# Walking through changes to an antibody against a Big-1 domain-containing protein

The target is a Big-1 domain-containing protein from a Crocinitomicaceae bacterium.

Target sequence: MNRENNLYNSRNWAKYLLILFVFIGIQSCYKPKSTIATITVLNDSNNSPVSGATVRLFYEDPTGINTSIIDVQNETTSEGIVNFDFSEYYKDGQAGFAVLDIEVNNTFVGVVQIEERTTTEKTVYL

Starting antibody, heavy and light variable domains, each numbered sequentially from its own first residue: VH: DVQLQESGPSLVKPSQTLSLTCSVTGDLIIRKSWSWIRKFPGNRLEYMGYVDKDGDADYNPSLKSRISITRDTSKNQYYLDLNSVTTEDTATYYCANRTGRYWGQGTLVTVSA VL: DIVLTQSPATLSVTPGNSVSLSCRASQSIRDALHWYQQKSHESPRLLIKAASFLVSGIPSRFSGSGSGTDFTLSINSVETEDFGMYFCQQRYSNFFTFGGGTKLEIK

Predicted starting complex, target first:
């Protein structure tokens, strides 16, 4: 077997790999964006971050038929930041947007509007 | 469907304690924070205070020395006690969840000799 | 103490016309303002949360705007069922003060 046939086979394999990389890249470009809310909690007095605060995002059913279908909480990092991923909520044809109440340590601090396939950033003050 | 209903006396004498009950149906009171609000003659609204999901209460400073808000999770009820009432406490009293989404129908309490 | 001043005290309007109701806070409350409607013999009804967020189930002719100290509730093409009292409420502090109200009445 001569070296040229081995090199030709390597070139075909490399072309196949290049086609595979392009195909993977095209698929990555079409993946749906996540639905994320990023909440930053600052002290009202000095704008310093509030670490370890319990942030709750929730939605009250406006009809009163269901309890909240969204009621999540987590704690802020040392930077005063917490992320909520709602991507699974929108996966099954859930549409549009939701307006969630924000509580920090059981205190109302505002609302955030979440939209499908966006990252929404909100700063609130304690 | 979340519903709130106030109950208690419609007439209270000065210096007595006004005691009201809010009965909640369609949700468990442990899942929300709950408030008392009153409306005076002349359409002025006053936020009186709340009890939170942990059962801790906090009160309007103007009322702090004479108000108590408590709950009974087994009865799915929460309560207002307002001590040492005067005729200036005559108002329609509302229970509501703290977000302001759900309100009772209101109950008029008259303070008169 | 945060004082909310609503104006005008009374607003007379012919159905089909648009109106704006004002609420002014004595200090900045950022966007922490709710709007309520109260019709005769009814409980207050939440319309707008956090200055501009329409509560689900409230007609789209209602809208809210403003931040800081100056807030507006707008009703586009007033309908006969819209007459009644309108209250703003601040939620910046723990003890949510209310404005004095605006009465919307038929002209």
């Amino acid at each position: 077997m001569n070296r040229e046939n081995n090199l030709y086979n390597s070139r075909n394999w490399a072309k196949y790999l290049l086609i595979l990389f392009v195909f993977i890249g095209i698929q990555s470009c079409y993946k749906p964006k996540s639905t994320i809310a990023t909440i930053t909690v600052l002290n009202d007095s000095n704008n310093s971050p509030v670490s370890g605060a319990t942030v709750r995002l929730f939605y009250e059913d406006p009809t009163g038929i269901n309890t909240s279908i969204i009621d999540v909480q987590n704690e802020t990092t040392s930077e005063g930041i917490v992320n909520f991923d709602f991507s699974e909520y929108y996966k099954d044809g859930q549409a549009g947007f939701a307006v969630l109440d924000i509580e920090v340590n059981n205190t109302f601090v505002g609302v955030v509007q979440i939209e499908e396939r966006t990252t929404t950033e909100k700063t609130v003050y304690l | 469907d979340v519903q709130l209903q106030e109950s208690g006396p419609s007439l209270v004498k000065p210096s007595q304690t006004l005691s009201l009950t809010c009965s909640v149906t369609g949700d468990l009171i442990i899942r929300k924070s709950w408030s008392w609000i009153r409306k005076f003659p002349g359409n002025r609204l006053e936020y009186m205070g709340y009890v939170d999901k942990d059962g801790d209460a906090d009160y309007n400073p103007s009322l702090k020395s004479r108000i108590s808000i408590t709950r009974d999770t087994s009865k799915n009820q929460y309560y207002l006690d307002l001590n040492s009432v005067t005729t200036e406490d005559t108002a329609t009293y509302y229970c509501a969840n703290r977000t302001g989404r759900y309100w009772g129908q209101g109950t008029l309490v008259t303070v008169s000799a | 103490d945060i004082v909310l001043t609503q104006s005008p005290a009374t607003l007379s309007v012919t159905p089909g016309n648009s109106v704006s109701l004002s609420c002014r806070a004595s200090q900045s409350i950022r966007d922490a303002l709710h709007w309520y409607q109260q019709k005769s013999h009814e409980s207050p009804r939440l319309l707008i949360k956090a200055a501009s967020f329409l509560v689900s189930g409230i007609p789209s002719r209602f809208s809210g705007s403003g931040s800081g100290t100056d807030f507006t509730l707008s009703i586009n093409s007033v309908e006969t069922e819209d007459f009644g009292m309108y209250f703003c409420q601040q939620r910046y502090s723990n003890f949510f003060t209310f404005g004095g109200g605006t009465k919307l009445e038929i002209k």

Nothing here was measured in a laboratory: the structures are computed models, and each effect was called from a structure prediction model's own scoring of the interface.

**Variant 1.** The first variant carried F53Y in the light chain, in the second CDR loop. Its predicted consequence was preserved binding, about level with the starting antibody, which stayed the running best. Phe53 packed against Val99 and Val111 on the target's strands, and Tyr53 did the same. The likely reason is that tyrosine keeps the aromatic ring that covers these valines, while its added hydroxyl found no modelled partner.

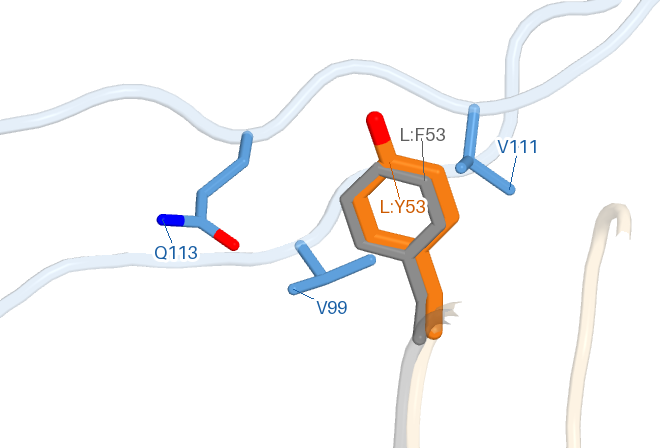
Light-chain F53Y near target Val99, Val111 and Gln113, with the old side chain in gray, the new one in orange and the target's residues in blue. Dashes in these pictures mark polar contacts in a single prediction; the discussion ignores those that don't recur across predictions.

**Variant 2.** Next came Y102K in the heavy chain, in the third CDR loop. The thing to know about Y102K is that it was predicted to weaken the interaction with the target, so the running best was kept. The side chain of Tyr102 had hydrogen-bonded to the backbone of the target's Asp61, in a loop. The model could not place Lys102 reliably, so no replacement contact can be named. Lysine lacks both the ring and the hydroxyl of tyrosine, which may be why its positive charge did not compensate, even beside acidic Glu60 and Asp61.

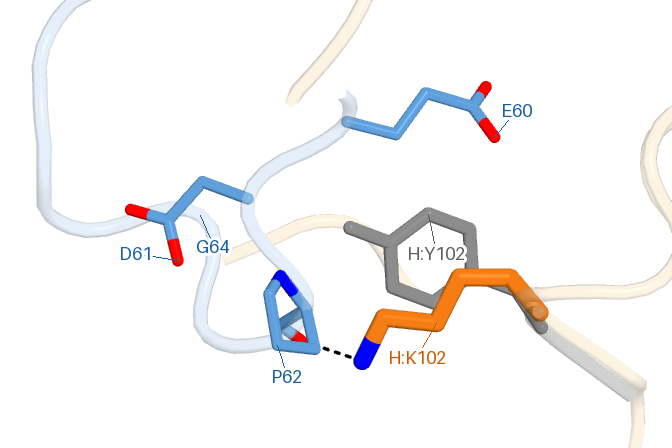
Heavy-chain Y102K near target Glu60, Asp61, Pro62 and Gly64.

**Variant 3.** This variant joined two neighboring changes in the third heavy-chain CDR loop, R98Y + T99L. The binder bearing them was predicted to underperform the running best by a wide margin, and neither was carried forward. Arg98 had hydrogen-bonded through its side chain to the backbone of Asn106, while Thr99 packed on Phe58 and Glu60 and hydrogen-bonded to Glu60. Neither new side chain was placed with confidence. Leucine cannot make a side-chain hydrogen bond to Glu60, which may have contributed, but the pair alone cannot show which change did the harm.

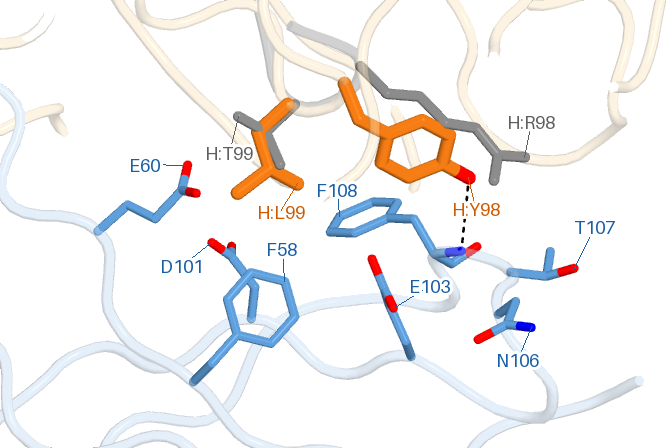
Heavy-chain R98Y + T99L near target Phe58, Glu60, Asp101, Glu103, Asn106, Thr107 and Phe108.

**Variant 4.** The light chain's first CDR loop was changed next, by D31Y. With D31Y, the predicted hold of the binder on the target loosened greatly, and the running best stood. Asp31 had formed a salt bridge with Lys122, on one of the target's strands. Tyr31 had no reliable modelled position. The probable cause is the loss of the negative charge: tyrosine is neutral and cannot pair with lysine in the same way.

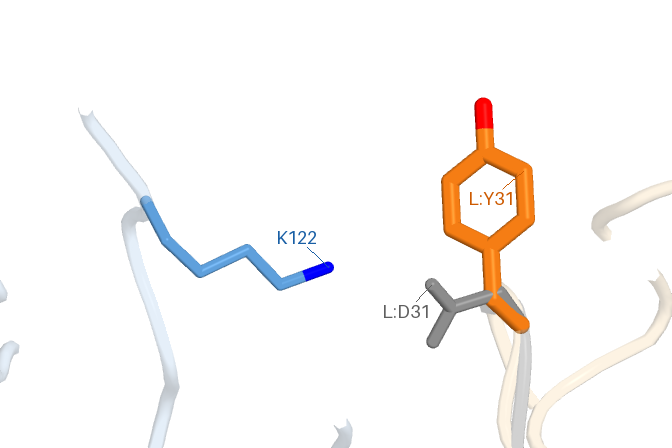
Light-chain D31Y near target Lys122, with the variant laid onto the earlier design's pose.

**Variant 5.** Two heavy-chain changes came together here: K53R, in the second CDR loop, and R101Y, in the third. The binder bearing K53R + R101Y was predicted to stick to the target better than the running best, and it became the new one. Lys53 had packed on Arg56 despite their like charges; Arg53 did so too, and added a hydrogen bond to Gln73. Arg101 had packed on Pro62, and Tyr101 packed on both Pro62 and Glu60. Near the start of the heavy chain, Asp1 now packed on Ile65, while Val2 packed on Gly64 and bonded to it, backbone to backbone. Tyrosine's ring suits packing against proline, which may have helped, but the two changes cannot be credited separately.

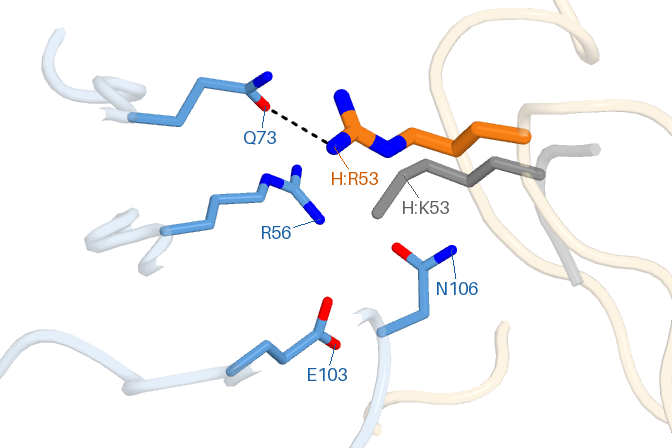
Heavy-chain K53R near target Arg56, Gln73, Glu103 and Asn106.

**Variant 6.** On that new background, N97K altered the heavy chain's third CDR loop. Its predicted consequence was weakened binding, and Asn97 was retained. Asn97 had hydrogen-bonded to Glu60. Lys97 packed on Glu60 and formed a salt bridge with it, which looks like a gain, but heavy-chain Lys32 lost its own salt bridge to the same residue. Perhaps the two lysines competed for one acidic partner, so that the new charge brought little that was not already there.

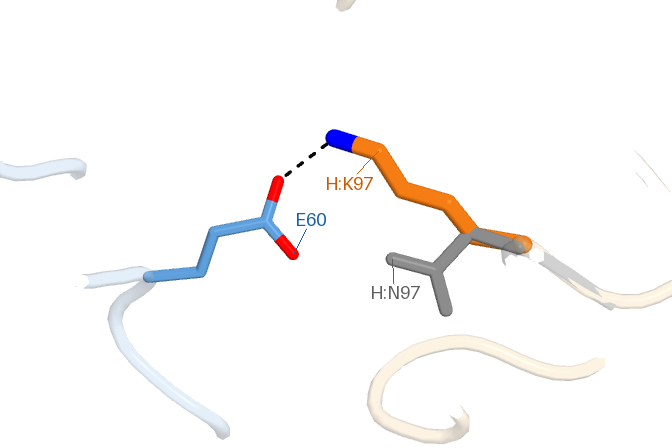
Heavy-chain N97K near target Glu60.

**Variant 7.** Here R98Y was made in the heavy chain without any change at Thr99. The thing to know about this R98Y is that it was predicted to strengthen the interaction with the target, and it was carried forward. Arg98 had hydrogen-bonded to the backbone of Asn106; Tyr98 instead hydrogen-bonded to the backbone of Phe108 and packed on that residue's side. Asp54 also gained a hydrogen bond to Asn106, and Tyr102 now packed on Glu60. An aromatic side chain is a natural neighbor for phenylalanine, which plausibly explains the gain. The result also casts suspicion on T99L in Variant 3, though the background had changed since then.

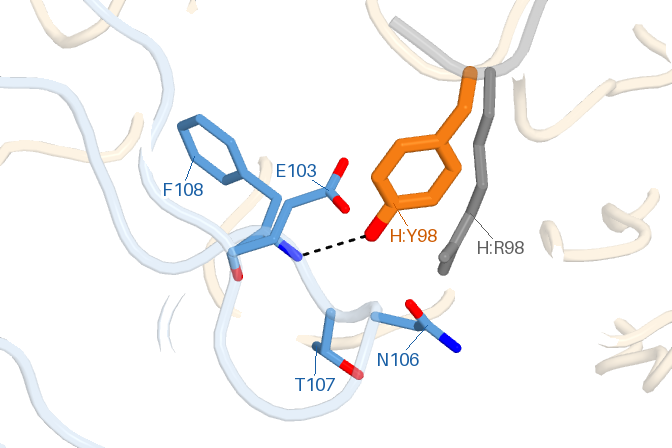
Heavy-chain R98Y near target Glu103, Asn106, Thr107 and Phe108.

**Variant 8.** The heavy chain's second CDR loop was changed again, by R53Y. The binder bearing R53Y was predicted to underperform the running best by a large margin, so Arg53 stayed. Arg53 had packed on Arg56 and hydrogen-bonded to Gln73, whereas Tyr53 packed on Asn106. Around it, Asp54 lost its hydrogen bond to Asn106, and Tyr98 lost both of its contacts with Phe108. One inference is that the bulky ring fitted poorly here and disturbed its neighbors.

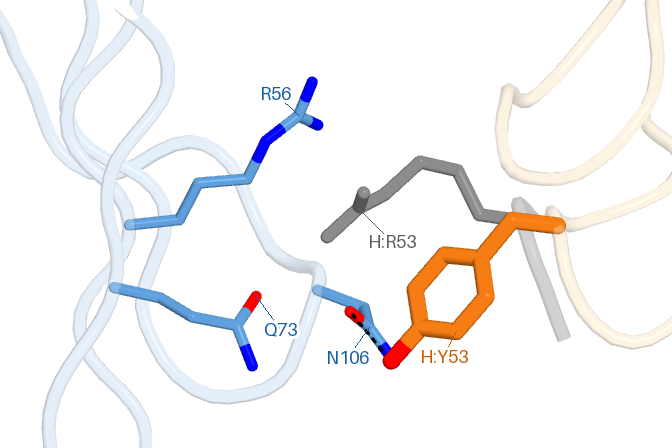
Heavy-chain R53Y near target Arg56, Gln73 and Asn106.

**Variant 9.** In the light chain's first CDR loop, A32L replaced a small side chain with a larger one. With A32L, the predicted hold of the binder on the target tightened, and Leu32 joined the running best. Ala32 had made no steady contact with the target, while Leu32 packed on Val109, a strand residue. Leucine is larger and greasy, so it probably reached a nonpolar neighbor that alanine could not.

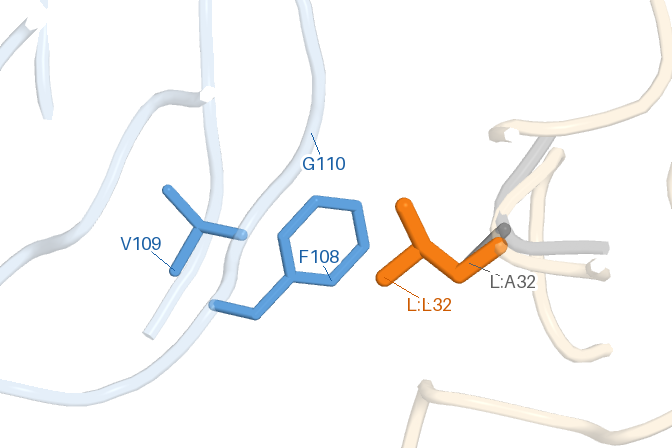
Light-chain A32L near target Phe108, Val109 and Gly110.

**Variant 10.** K32R followed, in the heavy chain's first CDR loop. The binder bearing K32R was predicted to stick to the target about as well as the running best, which was left as it was. Both Lys32 and Arg32 formed a salt bridge with Glu60, and that shared positive charge probably accounts for the small difference. Elsewhere, Tyr102 lost its packing on Glu60 and Pro62, while light-chain Lys49 and Phe53 gained packing on Val99 and Gln113, respectively.

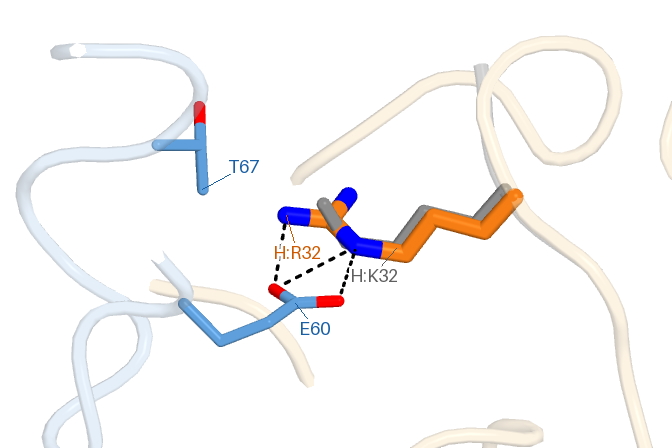
Heavy-chain K32R near target Glu60 and Thr67.

**Variant 11.** R53K returned the starting residue to the heavy chain's second CDR loop. Its predicted consequence was preserved binding, and Arg53 was kept. Arg53 had packed on Arg56 and hydrogen-bonded to Gln73. Lys53 still sat near the like charge of Arg56, but made a salt bridge with Glu103 and a hydrogen bond to Asn106, while Asp52 lost its packing on Asn106. Both side chains are long and positively charged, so each could plausibly find polar partners here.

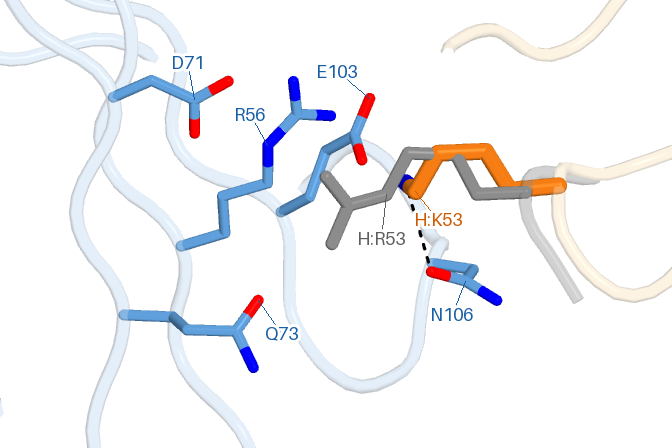
Heavy-chain R53K near target Arg56, Asp71, Gln73, Glu103 and Asn106.

**Variant 12.** This variant paired R53L in the heavy chain with S56V in the light chain, both in second CDR loops. The thing to know about R53L + S56V is that it was predicted to leave the interaction with the target about where it was, and neither change was kept. Leu53 still packed on Arg56 but lost the hydrogen bond to Gln73. Val56 packed on Pro62, as Ser56 had. The bond to Gln73 may therefore matter little, although an offsetting effect from S56V cannot be excluded.

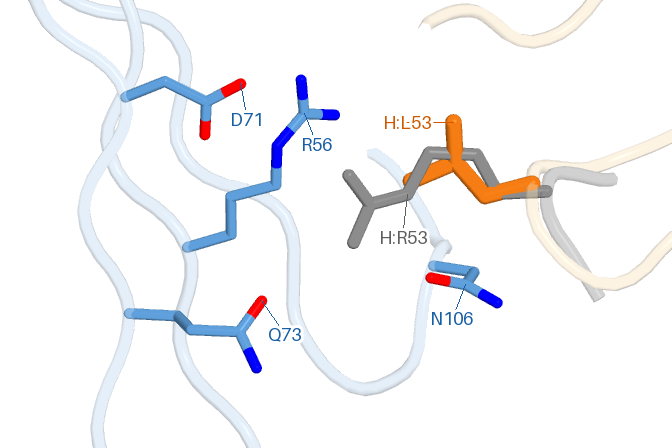
Heavy-chain R53L near target Arg56, Asp71, Gln73 and Asn106.

**Variant 13.** Y92K was made in the light chain's third CDR loop. The binder bearing Y92K was predicted to perform much like the running best, so Tyr92 remained. Tyr92 had hydrogen-bonded to Asp44, in a target loop, and Lys92 formed a salt bridge with the same residue. Lysine's charge suits an acidic partner, but Leu32 lost its packing on Val109, which may have offset any benefit.

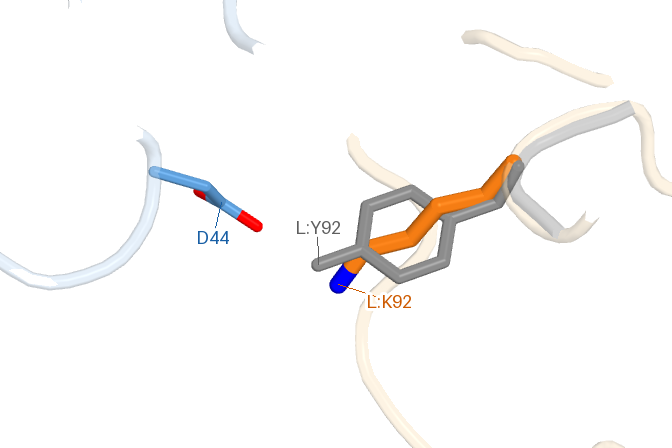
Light-chain Y92K near target Asp44.

**Variant 14.** F53Y was tried in the light chain once more, now on the improved background. With F53Y, the predicted hold of the binder on the target was essentially unchanged, and Phe53 was retained. Both side chains packed on Val99 and Val111. As in Variant 1, the shared aromatic ring is the likeliest explanation.

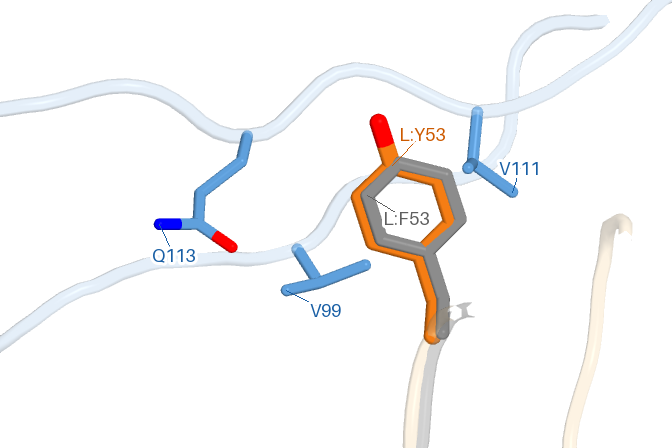
Light-chain F53Y near target Val99, Val111 and Gln113.

**Variant 15.** The last variant, D52A, shortened a side chain in the heavy chain's second CDR loop. The binder bearing D52A was predicted to stick to the target about as well as the running best, which was not replaced. Asp52 had hydrogen-bonded to Asn106 and packed on it, whereas Ala52 made no steady contact. Nearby Asp54 also bonded to Asn106 in the running best, so Asp52's contact may have been partly redundant.

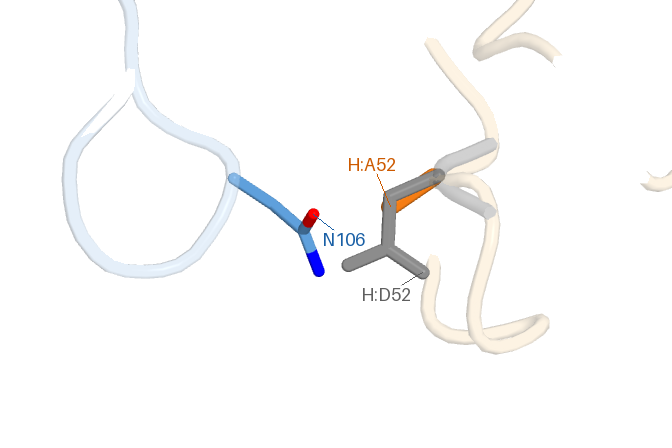
Heavy-chain D52A near target Asn106.

The overall best was therefore the antibody reached at Variant 9, carrying K53R, R98Y and R101Y in the heavy chain and A32L in the light chain. It was predicted to bind far better than the starting antibody.

Final antibody, heavy and light variable domains: VH: DVQLQESGPSLVKPSQTLSLTCSVTGDLIIRKSWSWIRKFPGNRLEYMGYVDRDGDADYNPSLKSRISITRDTSKNQYYLDLNSVTTEDTATYYCANYTGYYWGQGTLVTVSA VL: DIVLTQSPATLSVTPGNSVSLSCRASQSIRDLLHWYQQKSHESPRLLIKAASFLVSGIPSRFSGSGSGTDFTLSINSVETEDFGMYFCQQRYSNFFTFGGGTKLEIK

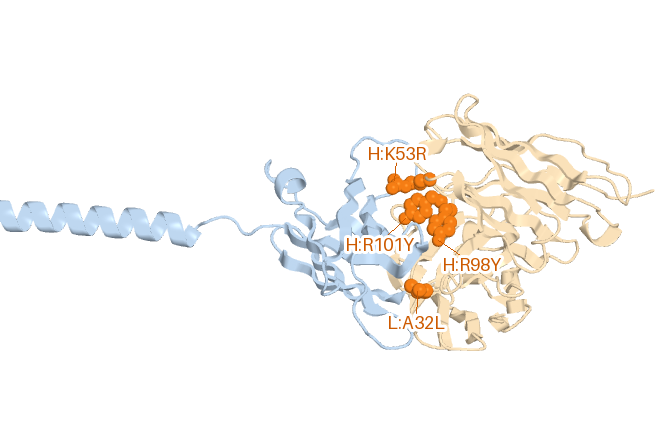
The whole final complex, with the target in pale blue, the binder in pale orange and the side chains that differ from the start shown as orange spheres.

**What this target wants from a binder**

The predictions favor a heavy chain whose third CDR loop meets the target with aromatic and polar side chains. Tyrosine at 98 suits Phe108, and tyrosine at 102 did better than lysine beside Asp61. Asparagine at 97 was preferred to lysine, since Lys32 already supplies a positive charge to Glu60; arginine at 32 served equally well. Threonine at 99 is best left alone, although leucine was tried there only alongside R98Y. Tyrosine at 101 looks favorable against Pro62, but it arrived together with K53R.

Heavy-chain position 53 accepted arginine or lysine, and leucine when paired with S56V, but tyrosine there was predicted to be very costly. Asp52 appeared dispensable.

In the light chain, the predictions favor a negative charge at 31 to meet Lys122, a greasy leucine at 32 to cover Val109, and an aromatic ring at 53 over Val99 and Val111, with or without a hydroxyl. Position 92 can face Asp44 with either tyrosine or lysine. Above all, the models advise against giving up the charge at Asp31 or placing a bulky ring at heavy-chain 53, and they suggest that a new salt bridge helps little when it displaces an existing one.